The binder covers a patch of a bacterial PTS system protein where a glycine- and serine-rich loop runs into a helix, beside a surface lined with threonines and valines. Nothing here was tested at the bench: all structures and effects on binding are computed predictions.

Target sequence: MKMKKIMVCCGSSMITSTMAINKLKQAMQDAGIDAKFIQCKFAEVQGKVKEERPDVIVPTGVLKDTLTDDVPVVVGTCFVTGVGEKATIDKILEILSK

Starting minibinder, 79 residues: SVTIKSVLRMMKRIAEKIGKSKELEDKIDRAIKKAGGYSKKALKEAIELFDELQELVKDYEDVYPDMDDILIDIAILRN

Here is the predicted structure of the unmutated complex.
């Protein structure tokens, strides 16, 4: 099984991104996916993408298109608000299956 | 303290600062006037307005920390 890299990022603090990571860790375990998590702030995304090249980016907000290069983005505010988590997990799993 | 109204007021300040959507400003104002105490319906409406605001401000990196702070407050209200 190939390890997947999931970048989870937030606007200023590690609070919202940590909440999203906790939900995603459980979701990846339930799906049987071996995942490495990269946590950063939005300001660090552009540089981190060049270094780590994640399979998917999950921000806890909507970002400028230029920050994420051509890496697939799935907005993860739902992991903080509690609304729409299942649909978002399904999108992430679809991306990771390719 | 964190309330539905306080979240909506923070959102209104950002929407006014950006000044790109009078419609969204008006929607937030109506939600403020309608908000009583906490309810799940009121929280859901605030979340929907928050999602609209995120799209409006996506090119304004200066407000990204403020949007994150609002999202934290939404999380507090949800619990």
């Amino acid at each position: 099984m190939k390890m997947k890299k999931i970048m989870v990022c937030c606007g200023s603090s590690m609070i919202t991104s940590t909440m999203a990571i906790n939900k995603l860790k459980q979701a990846m375990q339930d799906a049987g996916i071996d995942a490495k998590f990269i946590q950063c702030k939005f300001a660090e995304v552009q540089g981190k993408v060049k270094e780590e090249r994640p399979d998917v980016i999950v921000p806890t907000g909507v970002l400028k298109d230029t920050l994420t290069d051509d890496v697939p983005v799935v907005v993860g505010t739902c992991f903080v608000t509690g609304v729409g988590e299942k649909a978002t997990i399904d999108k992430i799993l679809e991306i990771l299956s390719k | 303290s964190v309330t539905i109204k306080s979240v909506l007021r923070m959102m209104k300040r950002i929407a006014e600062k950006i000044g790109k959507s009078k419609e969204l400003e008006d929607k937030i104002d109506r939600a403020i006037k309608k908000a009583g105490g906490y309810s799940k319906k009121a929280l859901k409406e605030a979340i929907e307005l928050f999602d609209e605001l995120q799209e409006l401000v996506k090119d304004y990196e200066d407000v990204y920390p403020d949007m994150d702070d609002i999202l934290i407050d939404i999380a507090i209200l949800r619990n």

The binder uses its third and fourth helices. Its Asp68 hydrogen-bonds to target Ser12, Ser13 and Thr16, while its Leu71 rests among target Thr16, Thr60, Thr77 and Val80. Each step edits the parent, meaning the best design so far. Residues belong to the binder unless marked as the target's.

Which way does binding move with p.Gln54Ser + p.Ile74Leu? Gln54, in helix 3, lies against target Gly61 and Val62, and Ile74, in helix 4, against target Thr81. Downward: predicted binding deteriorates, and the parent stays. Ser54 only grazes target Val62, and Leu74 only grazes target Thr81. Looser packing at either site could be responsible.

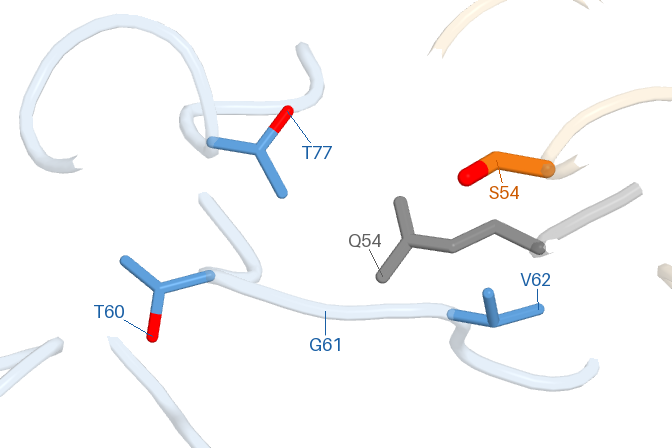
The p.Gln54Ser edit beside target Thr60, Gly61, Val62 and Thr77, with the old side chain gray, the new one orange and target residues blue. Throughout, dashed lines are the polar contacts of just the one model drawn; the text counts only contacts that most of the models share.

What does p.Asp59Ile + p.Ile74His + p.Arg78Tyr do to the interaction? Asp59, in helix 3, brushes target Lys64. Ile74 and Arg78 both touch target Thr81, and Arg78 hydrogen-bonds to its backbone while lying near the like charge of target Lys23. The modelled interaction loosens greatly, and the edits are dropped. The variant cannot be placed reliably, so disruption around target Thr81 is only a guess.

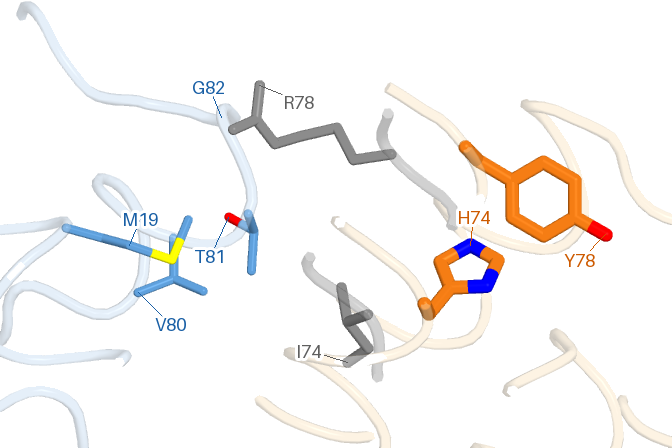
The p.Ile74His + p.Arg78Tyr edits, laid onto the parent's pose, near target Met19, Val80, Thr81 and Gly82.

What does p.Pro65Ser + p.Ile72Glu + p.Arg78Leu do to affinity? These helix 4 positions touch target Ser12, Ile15 and Thr81, respectively. It leaves predicted affinity about where it was, so the parent stays. Ser65 has no lasting contact, Glu72 hydrogen-bonds to target Ser13, and Leu78 still meets target Thr81, without the hydrogen bond. Gains and losses may cancel.

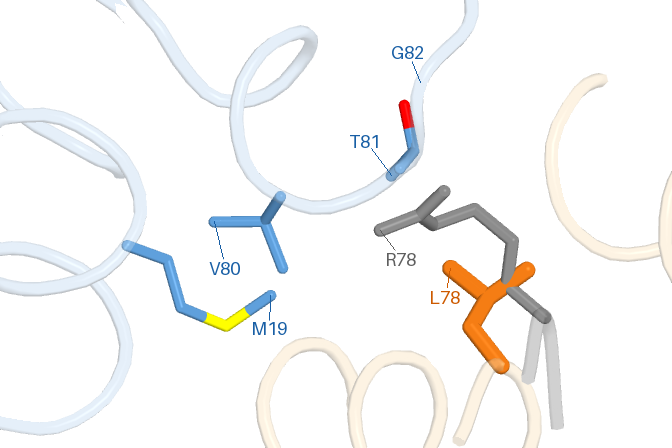
The p.Arg78Leu edit near target Met19, Val80, Thr81 and Gly82.

What is the verdict on p.Lys12Leu + p.Glu61Pro + p.Tyr64Trp? Lys12, in helix 1, makes no lasting target contact. In helix 4, Glu61 forms a salt bridge with target Lys64, while Tyr64 bonds to that lysine's backbone and touches target Phe42 and Leu63. Indifferent: no real change is predicted, and the parent stays. Trp64 keeps only target Phe42, and Leu12 and Pro61 have no target partner. Asp59 takes over the salt bridge, which may compensate.

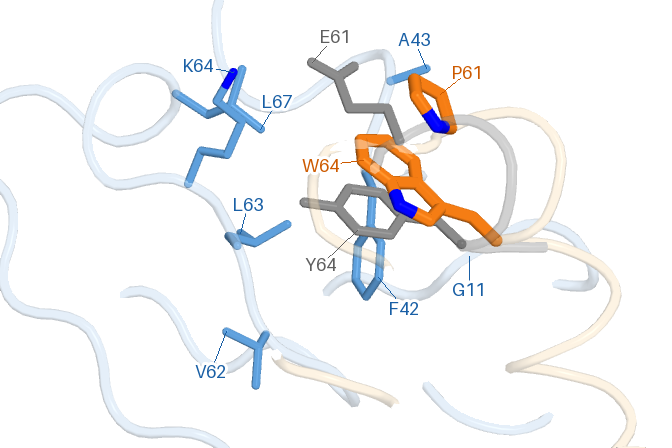
The p.Glu61Pro + p.Tyr64Trp edits near target Phe42, Leu63 and Lys64.

Is p.Glu23Lys + p.Tyr64Glu + p.Asp73Ser a stronger binder than the parent? Of the old residues, only Tyr64 engages the target, at its Phe42, Leu63 and Lys64. No, it is predicted to be weaker and is set aside. Glu64 retains only target Phe42, Asp68 loses target Gly11, and Leu71 loses target Thr60. This thinner central packing may explain the decline.

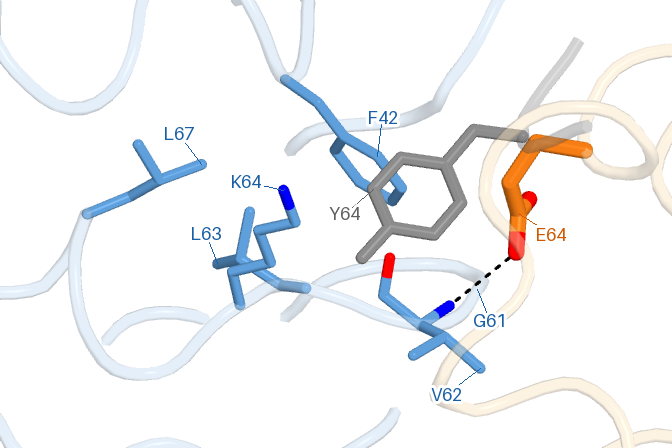
The p.Tyr64Glu edit near target Phe42, Leu63 and Lys64.

Is binding increased, decreased or unchanged by p.Pro65Lys + p.Leu71Phe? Pro65 touches target Ser12, and Leu71 sits among target Thr16, Thr60, Thr77 and Val80. Computed binding is sharply decreased, and the parent stays. No dependable bound arrangement emerges. A rigid ring may overfill the space that leucine occupies, though the lysine could also contribute.

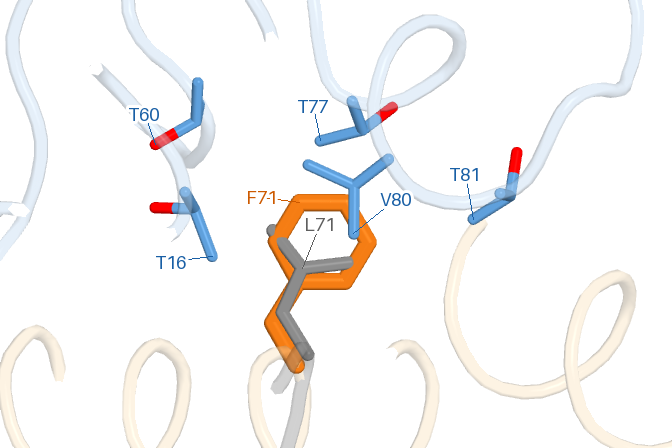
The p.Leu71Phe edit among target Thr16, Thr60, Thr77, Val80 and Thr81.

In which direction does p.Ile72Lys move binding? Ile72 makes a hydrophobic contact with target Ile15. Downward: predicted binding deteriorates, and the edit is dropped. Lys72 leaves target Ile15 and merely skims target Ser12, Ser13 and Thr16. Since glutamate was tolerated here in combination, positive charge may be the trouble: a loop leading into a helix often favors anions.

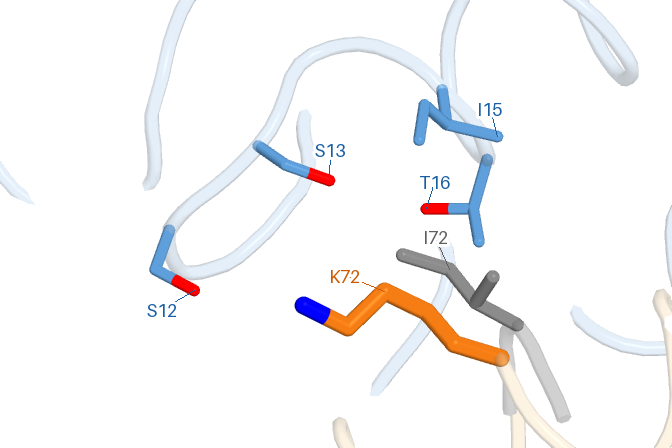
The p.Ile72Lys edit near target Ser12, Ser13, Ile15 and Thr16.

What does p.Asp51Glu do to the interaction? Asp51, in helix 3, just reaches target Thr77. It tightens the modelled interaction greatly, and this variant becomes the parent. Glu51 itself still only grazes that threonine, but Phe50 now lies against it, and Gln54 hydrogen-bonds to it and to the backbone of target Thr60. Some contacts with target Val62, Leu63 and Lys64 fade. The longer side chain seems to act indirectly, letting its neighbors settle differently.

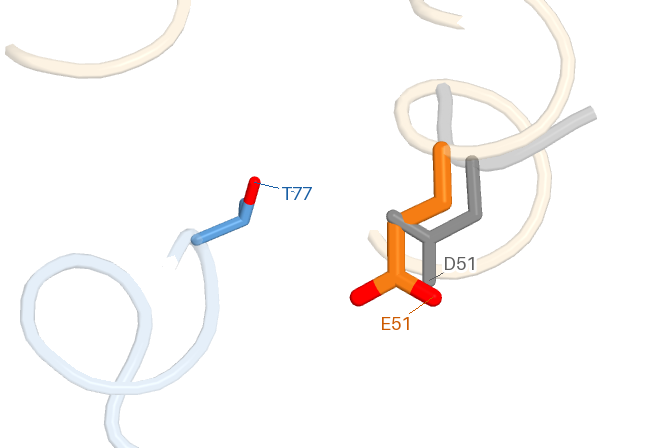
The p.Asp51Glu edit beside target Thr77.

What happens to affinity with p.Tyr64Asp + p.Pro65Ala? In this parent, Tyr64 touches target Gly11 and Phe42, and Pro65 touches target Ser12. Predicted affinity rises, and both edits are carried forward. Asp64 keeps target Gly11, Ala65 brushes target Ser12, and Asp68 picks up a hydrogen bond to target Thr16, as seen in the starting design. The pair may seat Asp68 better, although neither edit can be credited alone.

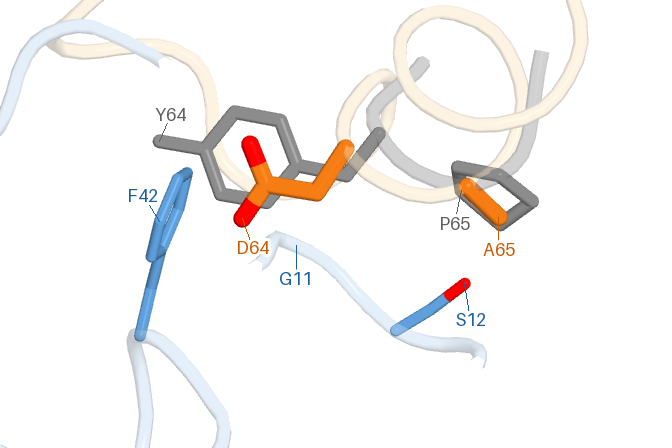
The p.Tyr64Asp + p.Pro65Ala edits near target Gly11, Ser12 and Phe42.

What is the binding verdict on p.Gly36Arg + p.Lys44Tyr + p.Val57Ala? Gly36 is in a loop and the others are in helix 3, all without lasting target contact. Favorable: stronger binding is predicted, and all three join the parent. Tyr44 reaches target Val83, and Gln54 gains contact with target Gly61. An aromatic ring on valine plausibly extends the hydrophobic interface, though Arg36 and Ala57 might help indirectly.

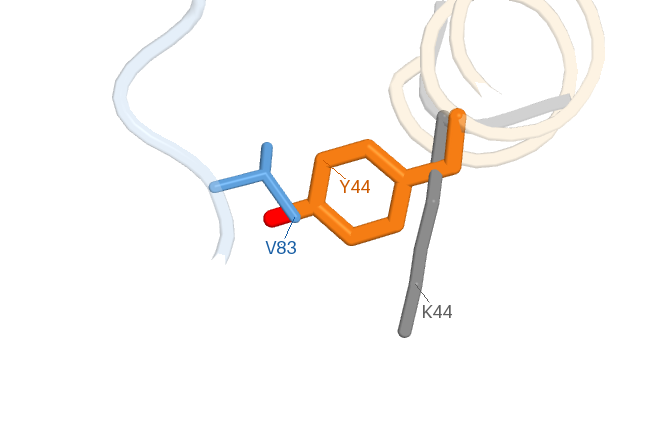
The p.Lys44Tyr edit beside target Val83.

Does p.Glu55Leu make a stronger binder than the parent? Glu55, in helix 3, lightly touches target Val62. No, the two are predicted to be about equivalent, and the parent stays. Leu55 does settle against that valine, but added packing there apparently counts for little.

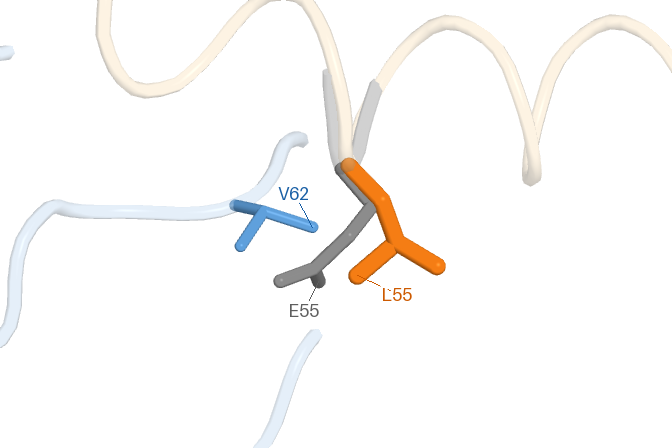
The p.Glu55Leu edit beside target Val62.

How should the effect of p.Gln54Met + p.Glu55Tyr be classified? Gln54 touches target Gly61 and hydrogen-bonds to target Thr77 and the backbone of target Thr60, while Glu55 brushes target Val62. Computed binding is greatly decreased, and the edits are dropped. Met54 lies against target Gly61, Val62 and Thr77, and Tyr55 against target Val62. Methionine cannot reproduce the amide's hydrogen bonds, which is the likely cost, though the tyrosine may share the blame.

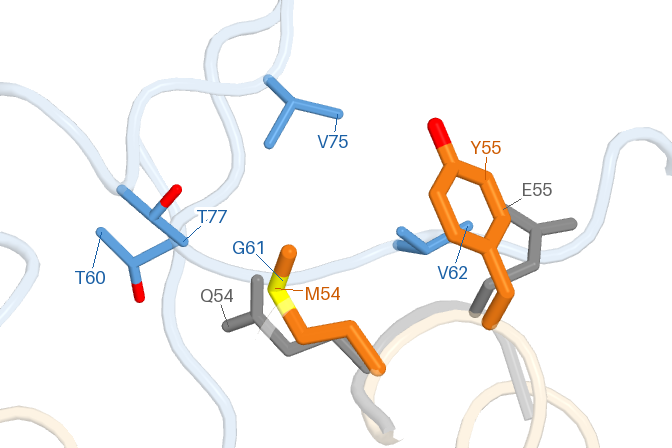
The p.Gln54Met + p.Glu55Tyr edits near target Thr60, Gly61, Val62 and Thr77.

Which way does binding go with p.Asp64Lys + p.Arg78Asn? Asp64 touches target Gly11, and Arg78 lies along target Thr81 and bonds to its backbone. Downward: predicted binding deteriorates, so the parent stays. Lys64 touches target Gly11 and Phe42, while Asn78 keeps the hydrogen bond but loses the packing. That loss could matter, as could positive charge near the target's serine loop.

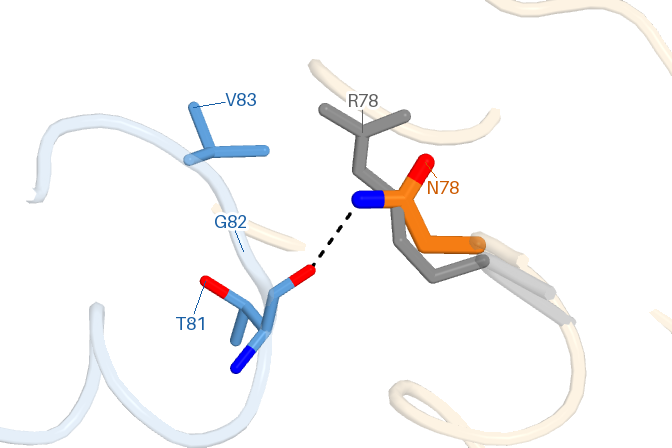
The p.Arg78Asn edit near target Thr81, Gly82 and Val83.

What does p.Ile72His do to the interaction? Ile72 now rests on target Ile15 and Thr16. Nothing notable: the modelled interaction holds, and the parent is retained. His72 still meets target Ile15, although Asp68 loses its bond to the backbone of target Ser12. A largely uncharged ring appears to be an adequate substitute.

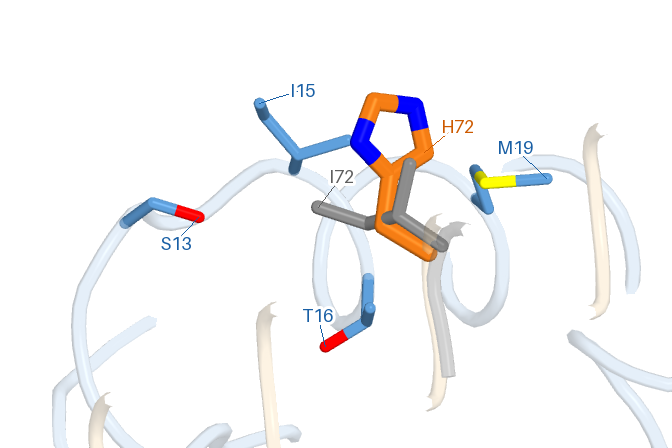
The p.Ile72His edit near target Ser13, Ile15, Thr16 and Met19.

What does p.Phe50Asn + p.Gln54Ile + p.Ile72Phe do to affinity? Phe50 touches target Thr77, Gln54 bonds to target Thr60 and Thr77, and Ile72 touches target Ile15 and Thr16. It reduces predicted affinity greatly, and the parent stays. Asn50 loses contact, Ile54 meets target Thr77 without hydrogen bonds, and Phe72 keeps target Ile15. The losses around target Thr77 probably outweigh a restored salt bridge from Glu61 to target Lys64.

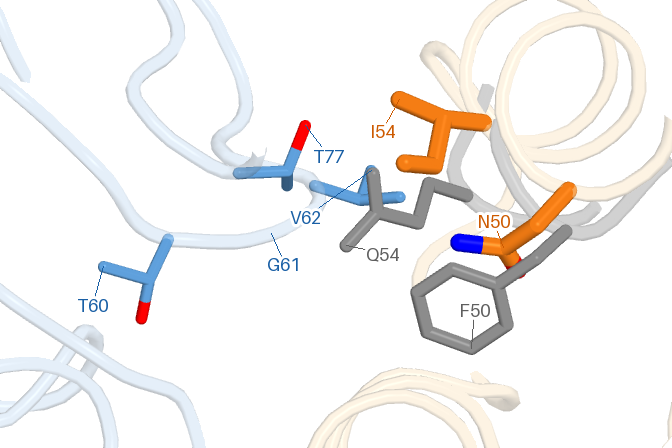
The p.Phe50Asn + p.Gln54Ile edits near target Thr60, Gly61, Val62 and Thr77.

What is the verdict on p.Lys58Ala + p.Ile72Val + p.Ala75Gly? Lys58, in helix 3, touches target Val62; Ile72 touches target Ile15 and Thr16; and Ala75 skims target Met19 and Val80. Indifferent: no real change is expected, and the parent stays. Ala58 still meets target Val62, Val72 keeps target Ile15, and Gly75 grazes target Val80. The trimmed atoms seem to contribute little.

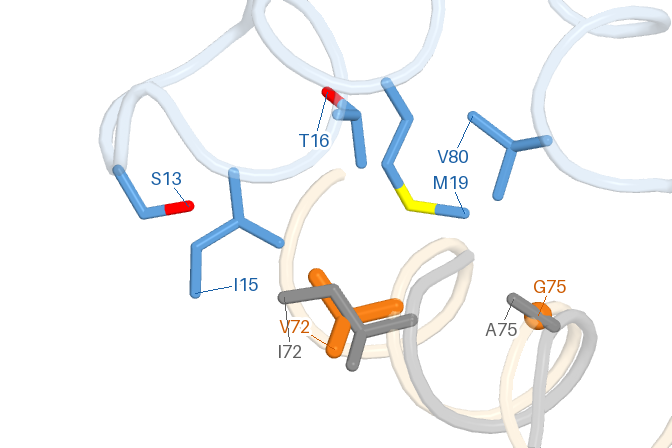
The p.Ile72Val + p.Ala75Gly edits near target Ile15, Thr16, Met19 and Val80.

Is p.Gln54Glu + p.Asp68Glu a stronger binder than the parent? Gln54 bonds to target Thr60 and Thr77, and Asp68 to target Thr16 and the backbone of target Ser12 and Ser13. No, it is predicted to be far weaker and is dropped. Glu54 keeps target Thr77 but loses the backbone bond to target Thr60, perhaps because a carboxylate has no hydrogen to donate. The longer Glu68 shifts its bonds to target Gly11 and Ser12, and Leu71 loses target Thr60. Either edit could account for the fall.

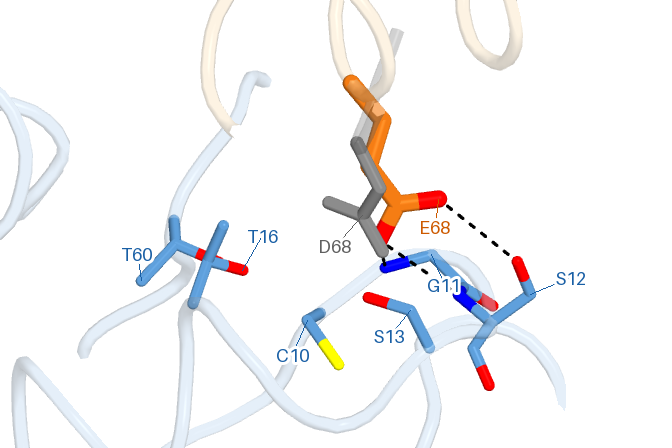
The p.Asp68Glu edit near target Gly11, Ser12, Ser13 and Thr16.

The best design overall carries p.Gly36Arg + p.Lys44Tyr + p.Asp51Glu + p.Val57Ala + p.Tyr64Asp + p.Pro65Ala and is predicted to bind far better than the start.

Final sequence: SVTIKSVLRMMKRIAEKIGKSKELEDKIDRAIKKARGYSKKALYEAIELFEELQELAKDYEDVDADMDDILIDIAILRN

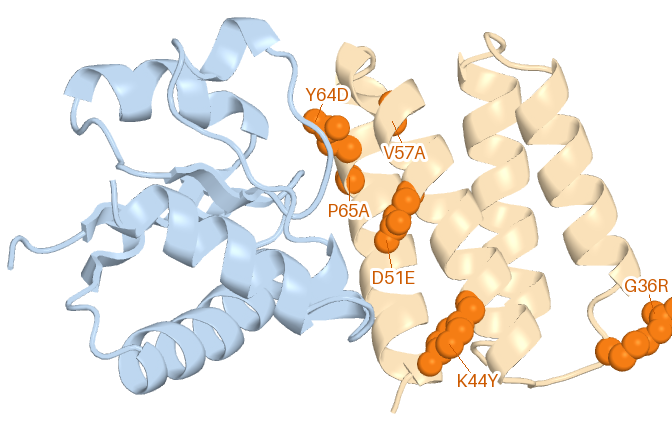
The whole final complex, with the target pale blue, the binder pale orange and side chains that differ from the start as orange spheres.

The predictions favor two polar anchors and a snug aliphatic one: a short carboxylate at binder position 68 for the target's serine loop, a glutamine amide at 54 bridging target Thr60 and Thr77, and leucine at 71. Every variant replacing one of these fares worse, though always in company with other edits. Glutamate at 51 is the one gain traced to a single edit, apparently through Phe50 and Gln54.

Around this core, the predictions favor Phe50 on target Thr77, and Ile47, Ile74 and Arg78 around target Thr81. Tyr44 on target Val83, and Asp64 with Ala65, are favored as parts of combined edits. Binder position 72 accepts several side chains, usually resting on target Ile15, while changes at 55 and 58 can pass with little effect. The predictions argue against lysine at 72 and, less certainly, against lysine at 64 or 65, a ring at 71, a longer acid at 68, or trading the hydrogen bonds of Gln54 for hydrophobic bulk.